Side-chain changes in a nanobody directed at a bacterial surface antigen domain

Target, a bacterial surface antigen domain-containing protein (possibly a single domain of it): MMNDYDRKQQENAVFFALNNLKTGQLTRWYNGNTGARGTVKVSMSYPQGSGYCRVLMSQIYYNNKKRDFSETACINSIDNTWRFVR

Starting nanobody (VHH): QVQLQESGGGLVQAGGSLRLSCAASERTSSFYAVGWFRQAPGREREFLAQINWDFGSTYYAESVKDRTTISRDNAKNTVYLEMNNLNADDTGIYFCAAIGPSRRYARGQWRYWGQGTQVTVSS

Folding the sequences together gives this model.
Amino acid sequence: MMNDYDRKQQENAVFFALNNLKTGQLTRWYNGNTGARGTVKVSMSYPQGSGYCRVLMSQIYYNNKKRDFSETACINSIDNTWRFVR
Amino acid sequence: QVQLQESGGGLVQAGGSLRLSCAASERTSSFYAVGWFRQAPGREREFLAQINWDFGSTYYAESVKDRTTISRDNAKNTVYLEMNNLNADDTGIYFCAAIGPSRRYARGQWRYWGQGTQVTVSS
Repeated sequence: MMNDYDRKQQENAVFFALNNLKTGQLTRWYNGNTGARGTVKVSMSYPQGSGYCRVLMSQIYYNNKKRDFSETACINSIDNTWRFVR
Repeated sequence: QVQLQESGGGLVQAGGSLRLSCAASERTSSFYAVGWFRQAPGREREFLAQINWDFGSTYYAESVKDRTTISRDNAKNTVYLEMNNLNADDTGIYFCAAIGPSRRYARGQWRYWGQGTQVTVSS
């Protein structure tokens, strides 16, 4: 189980990617103390209503385990807040 | 209302360095992140660097990562951008920006922007 610091590194990478990366780009994080690491890639961006959505693909490695998952977040032009969809 | 003010711009010799400051009117701990952007005439605004509040994690655009440092001074509510080995392509308006609120609440895009400070690199 990842510690709170590594969980926050992943969360920060997610929002960094949403706000700053172009489609197809990725960011990485690594904690030399725990060996935990992750990547977050913007795999797709598409229009939705007054704004758009982005699909992120994450890979996290910790304790000889790999976790792969995707998340979709959408933003509109009015409140400029990312909302994750199910 | 959050106000961000850049300072430290001006004329710089090629090969030289810049150190920009971004002062915030409120505690910087109420932001998720502070960052720096620049815009050259006729070009799109370009992300340069970001520093996150909670653990001080830093992120850099690939094009400038080898010569750029973002840092903060919590006591002064100020975030700095240092960039070395400047060239003419670094000429432009440099903007400070912030994402709020904190990570405990829903996160937004870059919501707060300073007015920018001009940096001009002479040969």

Residues are numbered sequentially along each chain, without an antibody numbering scheme. The site centred on a helical stretch of the target that presented Y5, K8, Q9, E11, N12, A13, F15, F16, N19 and N20. Beside it lay the strand residues T27 and I75 and the loop residues N80, T81 and W82. In the starting design, the nanobody's CDR1 and CDR2 faced the helix, its framework residue F47 rested against target F16 and N20, and CDR3 reached both the helix and the loop.

All structures described here, and every gain, loss or lack of effect, were estimated by computation and not measured. Each variant was built on the current lead, initially the starting design, and compared with it.

(1) N52F replaced a CDR2 asparagine that only grazed target N12. The variant scored far below the starting design, and no reliable model of the complex emerged. A phenyl ring may have been too bulky or too nonpolar beside N12, although no contacts were available to check this.

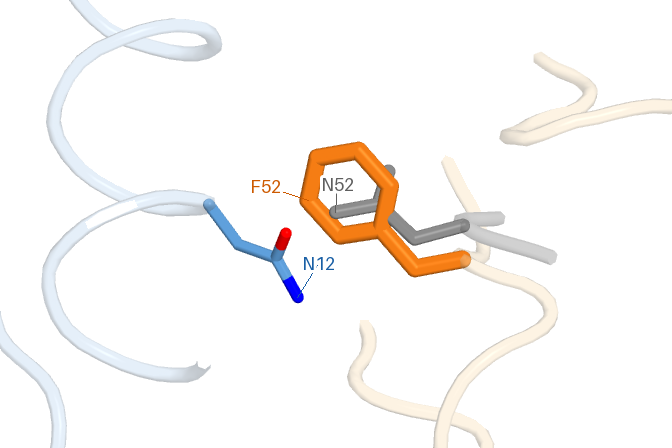
N52F beside target N12, with the old side chain in gray, the new one in orange and the target in blue. These views use one predicted model apiece and draw its polar contacts as dashes; the text follows the consensus of the predictions, so the two can differ.

(2) F55I changed a CDR2 phenylalanine that lay against target Y5 and K8. Predicted affinity increased greatly. Isoleucine kept that packing and extended it to Q9. Elsewhere, binder Y59 now packed against target A13 and formed hydrogen bonds to the backbone of N12 and A13. The compact, branched side chain probably let CDR2 settle more closely on the helix while still covering its nonpolar surface. This variant became the current lead.

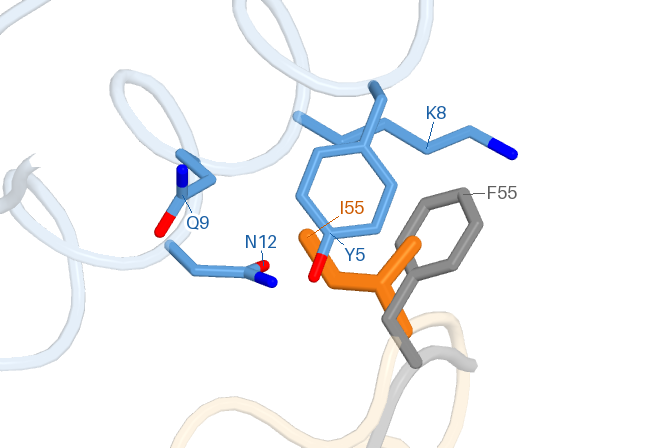
F55I with target Y5, K8, Q9 and N12.

(3) N52Y/D54L/A106G/G108A altered two loops. In the current lead, N52 and D54 of CDR2 both hydrogen-bonded to target N12, and N52 also packed against it. In CDR3, A106 lay at the margin of target F15, T81 and W82, and G108 at that of N19, N80 and T81. The variant was far inferior by the score and could not be placed on the target with confidence. Disrupting the polar contacts around N12 was a plausible cause, but the four changes could not be separated.

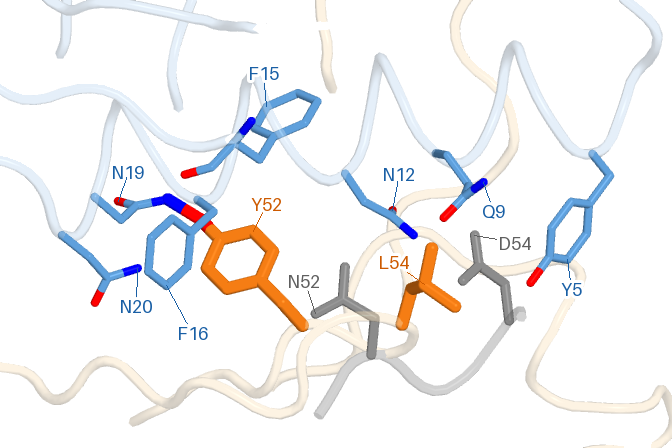
N52Y and D54L among target residues including Q9, N12, F15 and F16.

(4) N52F was tried again, now alongside I55, where the asparagine was packed against and hydrogen-bonded to target N12. The modelled interaction became much weaker. The ring lay against N12, F15 and F16, and binder S57 gained a hydrogen bond to target Q9. However, phenylalanine could not reproduce the asparagine's hydrogen bond, and binder Y32 lost its packing on N12 while Y59 lost its bond to the N12 backbone. Added hydrophobic contact apparently did not make up for disturbing this polar arrangement, in keeping with the earlier variants bearing a ring at position 52.

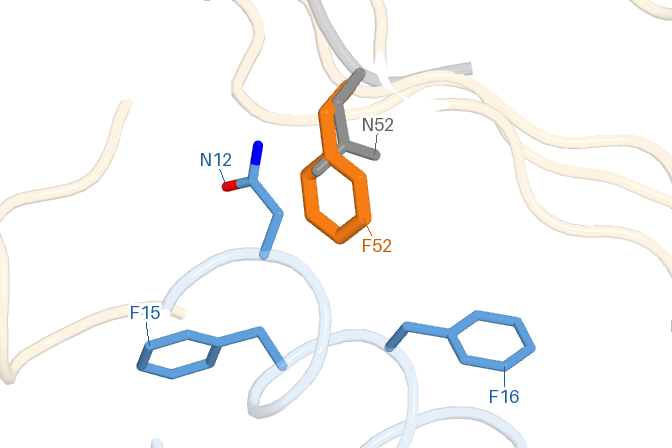
N52F with target N12, F15 and F16.

(5) I55S put a small polar residue in place of the isoleucine that covered target Y5, K8 and Q9. The change was predicted to diminish binding sharply. Serine reached none of these residues and merely brushed N12, while binder N52 and D54 both lost their hydrogen bonds to N12. Hydrophobic packing at position 55 therefore seemed to steady the neighbouring polar contacts, and the benefit of F55I was unlikely to have come from smaller size alone.

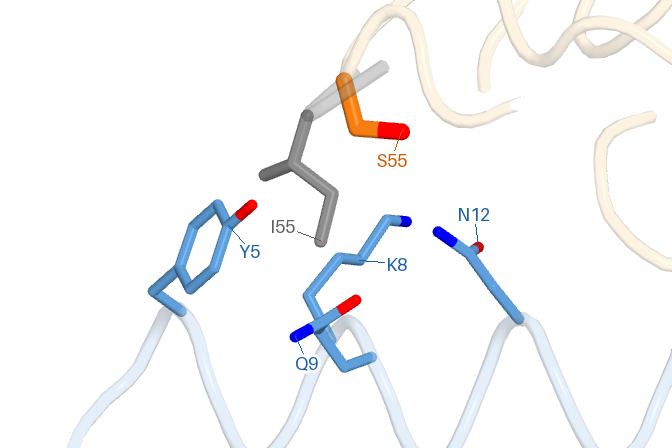
I55S with target Y5, K8, Q9 and N12.

(6) Y32L exchanged the CDR1 tyrosine, which hydrogen-bonded to target N12 and packed against N12 and F15. The variant scored well below the current lead, by a large margin. Leucine made no persistent contact with the target. It was probably too short to bridge the gap, and it offered neither an aromatic face for F15 nor a hydroxyl for N12.

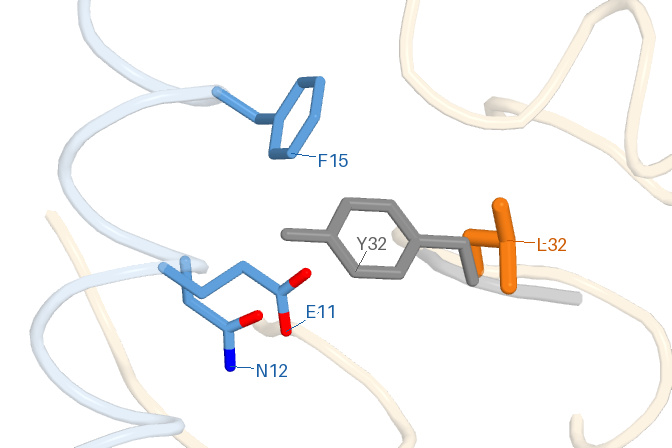
Y32L with target E11, N12 and F15.

(7) A106L enlarged the CDR3 alanine that lightly touched target F15, T81 and W82. Predicted affinity decreased. Leucine retained only a glancing contact with T81. Binder S57 gained a hydrogen bond to target Q9, but Y32 no longer packed on N12, and Q109 lost its main-chain hydrogen bond with target N80. The larger side chain may have shifted the binder without finding a pocket to fill.

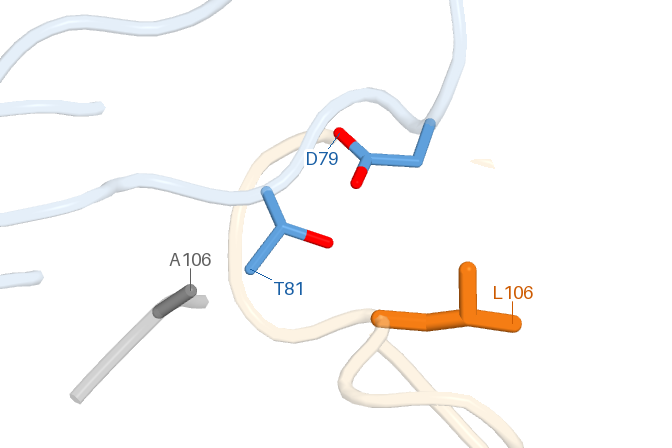
A106L near target D79 and T81, with the old binder superimposed on the new pose.

(8) Y32K placed a long, positively charged side chain where the tyrosine met target N12 and F15. This variant was inferior by the score, though less severely than Y32L. Lysine held no lasting contact with the target, even with the acidic E11 nearby, although binder R107 acquired a hydrogen bond to N12. Taken together, the two substitutions suggested that this position depended on tyrosine's combination of a rigid ring and a polar tip.

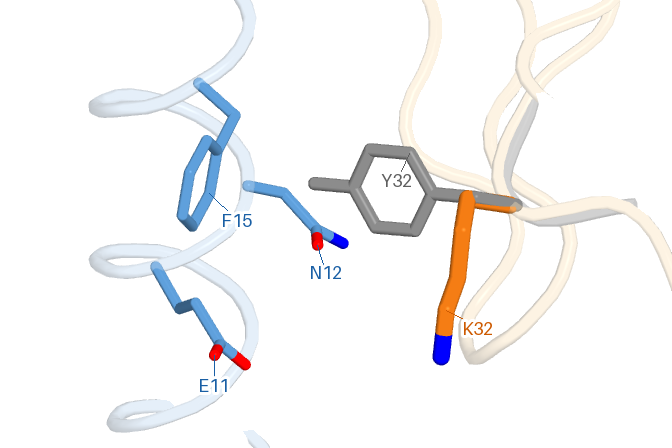
Y32K with target E11, N12 and F15.

(9) I55L/I99E/R107H/G108A combined one CDR2 change with three in CDR3. I55 had covered target Y5, K8 and Q9, whereas I99 and G108 had only fringe contacts, both including N19. R107 had formed a salt bridge with target E11, packed on F15 and made a main-chain hydrogen bond with W82. Predicted affinity fell steeply, and the complex had no dependable model. Neither the responsible change nor a structural cause could be identified.

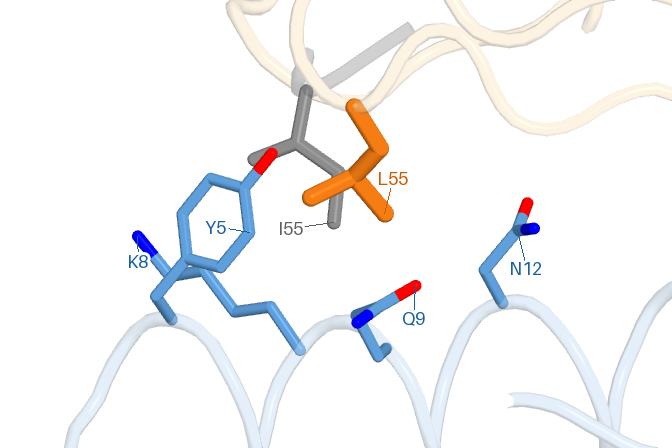
I55L with target Y5, K8, Q9 and N12.

(10) Y59T shortened the CDR2 tyrosine that packed against target A13 and F16 and hydrogen-bonded to the backbone of N12 and A13. The modelled interaction weakened greatly. Threonine kept only the F16 contact, and binder N52 lost its hydrogen bond to N12, although R107 added packing on E11. Threonine's hydroxyl presumably sat too close to its own main chain to reach the helix backbone.

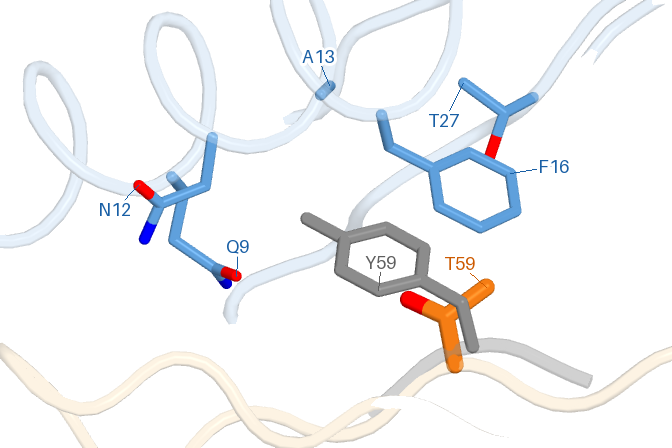
Y59T with target Q9, N12, A13, F16 and T27.

(11) I55A/S57K/Y105F/R107N removed the isoleucine over target Y5, K8 and Q9 and the arginine that engaged E11, F15 and W82. It also altered S57 in CDR2, which skimmed target N12, and Y105 in CDR3, which skimmed W82 and F84. The variant scored far below the current lead, with its placement on the target uncertain. Reduced packing at position 55 would fit the result for I55S, but any of the other changes could have contributed.

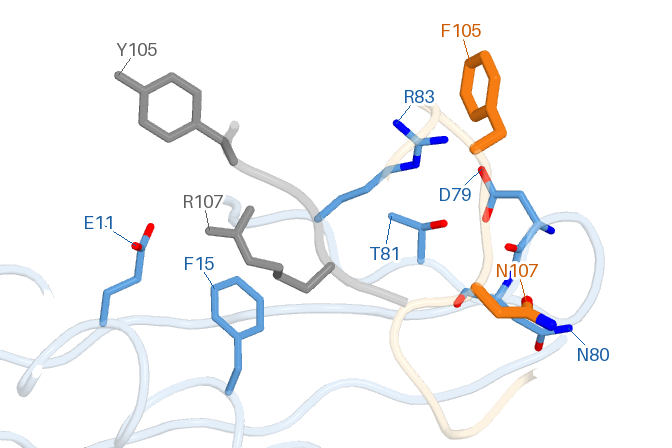
R107N and Y105F near target E11, F15 and residues from D79 to R83, with the variant superimposed on the earlier design's pose.

(12) Y59H substituted a smaller polar ring for the tyrosine lying on target A13 and F16 and bonded to the helix backbone. It was predicted to diminish binding greatly. Like threonine, histidine preserved only the packing on F16, and binder N52 again lost its hydrogen bond to N12. A ring capable of hydrogen bonding was thus not sufficient, and the full reach of tyrosine appeared to matter.

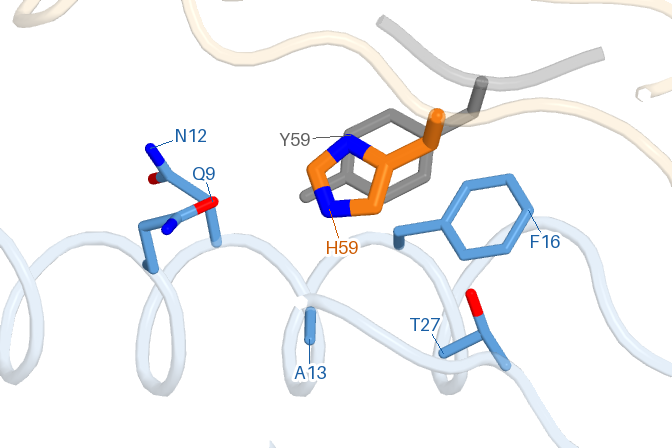
Y59H with target Q9, N12, A13, F16 and T27.

(13) Q50W/I55L/Y59T/R107L changed four contacting residues. Q50 in CDR2 had hydrogen-bonded to target N20, I55 had covered Y5, K8 and Q9, Y59 had met N12, A13 and F16, and R107 had engaged E11, F15 and W82. The variant was greatly inferior by the score and yielded no trustworthy binding geometry. Y59T had been strongly unfavourable alone and might have sufficed to explain this, so little could be concluded about the other changes.

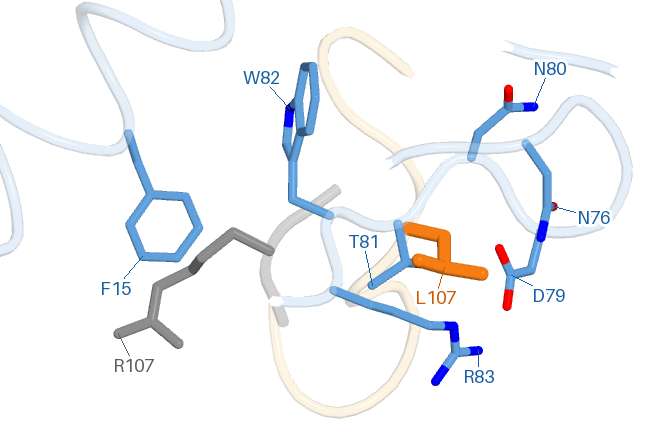
R107L near target F15, N80, T81 and W82, with the variant superimposed on the earlier design's pose.

(14) R107V replaced the CDR3 arginine, with its salt bridge to target E11, packing on F15 and main-chain bond to W82, by a short hydrophobic residue. The change was predicted to boost binding. Valine kept the F15 and W82 contacts, while the salt bridge disappeared, as did the packing of binder Y32 on N12. The contacts alone did not explain the gain. One possibility was that a β-branched residue favoured the extended backbone that paired with W82, at less cost than ordering a flexible arginine. The variant became the current lead.

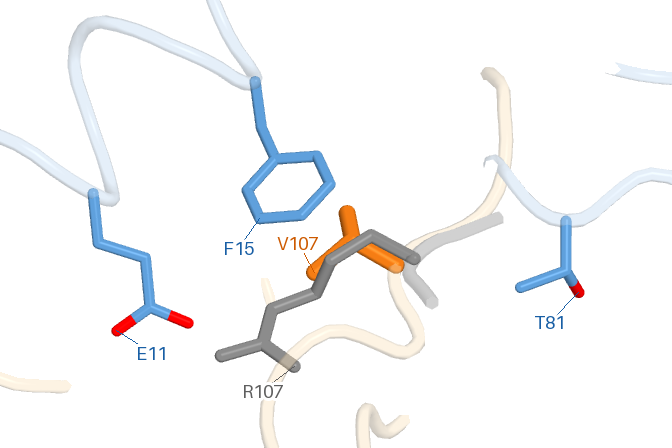
R107V with target E11, F15 and T81.

(15) D54N/S102R/Y105G/Q109T made one change in CDR2 and three in CDR3. In the current lead, D54 hydrogen-bonded to target N12, S102 had no stable contact, and Y105 packed against E11. Q109 hydrogen-bonded to the target's Y52 and packed on I75. The modelled interaction became stronger. N54 kept the bond to N12, and binder S57 gained one to the same residue. G105 made no steady contact, but R102 formed a salt bridge with E11, restoring a charged partner from a new position. T109 lost the bond to Y52, stayed against I75, and hydrogen-bonded to N19 and, through its main chain, to N80. These polar contacts plausibly contributed, though no single change could be credited. All four were carried into the current lead.

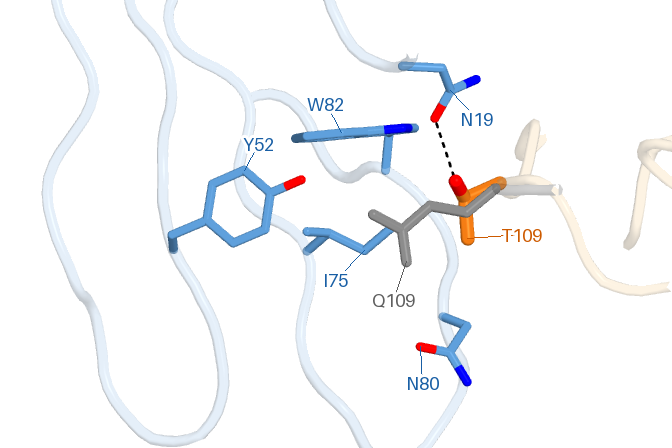
Q109T with target N19, Y52, I75, N80 and W82.

(16) R104G removed a CDR3 side chain that had no consistent contact with the target. Predicted affinity was essentially unchanged. Glycine likewise stayed clear of the target, and binder A106 gained packing on T81. Position 104 appeared to contribute little to the interface, and the current lead was retained.

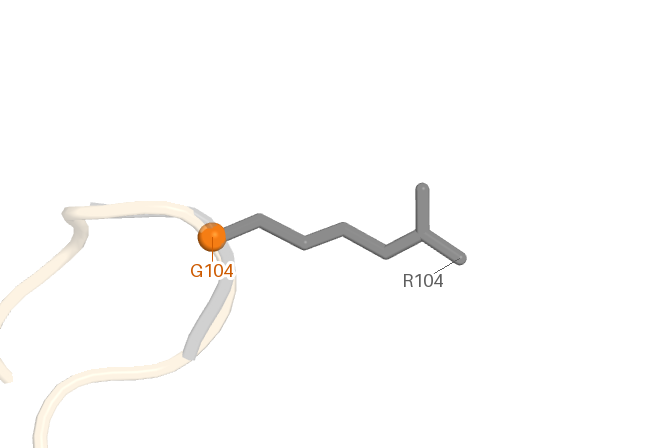
R104G, with no target residue near enough to be drawn.

The best design overall was variant 15, which differed from the start by D54N/F55I/S102R/Y105G/R107V/Q109T. It scored far above the starting design, and its interface was modelled with confidence.

Final nanobody: QVQLQESGGGLVQAGGSLRLSCAASERTSSFYAVGWFRQAPGREREFLAQINWNIGSTYYAESVKDRTTISRDNAKNTVYLEMNNLNADDTGIYFCAAIGPRRRGAVGTWRYWGQGTQVTVSS

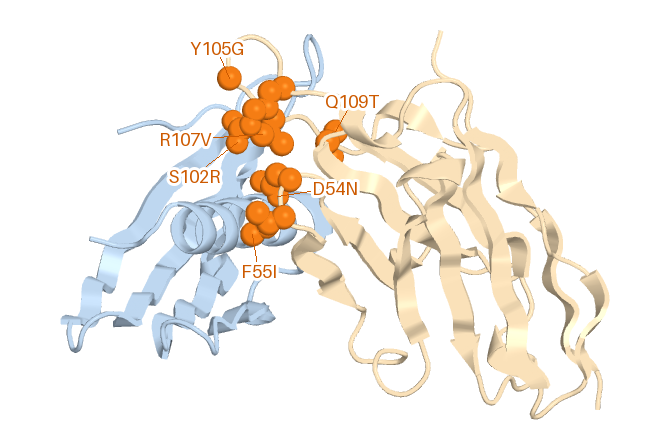
The final complex, with the target in pale blue, the nanobody in pale orange and the side chains that differ from the start as orange spheres.

The predictions favoured a binder that surrounded target N12 with hydrogen-bonding groups, supplied here by Y32, N52, N54, S57 and Y59. Tyrosine was preferred at position 32, where it also covered target F15, and at position 59, where it packed on A13 and F16 and reached the helix backbone. Position 52 suited a small amide, and position 55 a branched hydrophobic side chain, isoleucine, over target Y5, K8 and Q9.

In CDR3, the predictions favoured valine over arginine at position 107, against target F15 and with its main chain bonded to W82. Arginine at 102, facing target E11, and threonine at 109, meeting N19, I75 and N80, were supported only as part of a combined change. Binder F47, Q50, G108 and W110 completed the interface around target F16, N19 and N20, but none was tested alone. The changes to avoid, on these estimates, were an aromatic ring at 52, a small polar residue at 55, replacement of the tyrosine at 32 or 59, and added bulk at 106.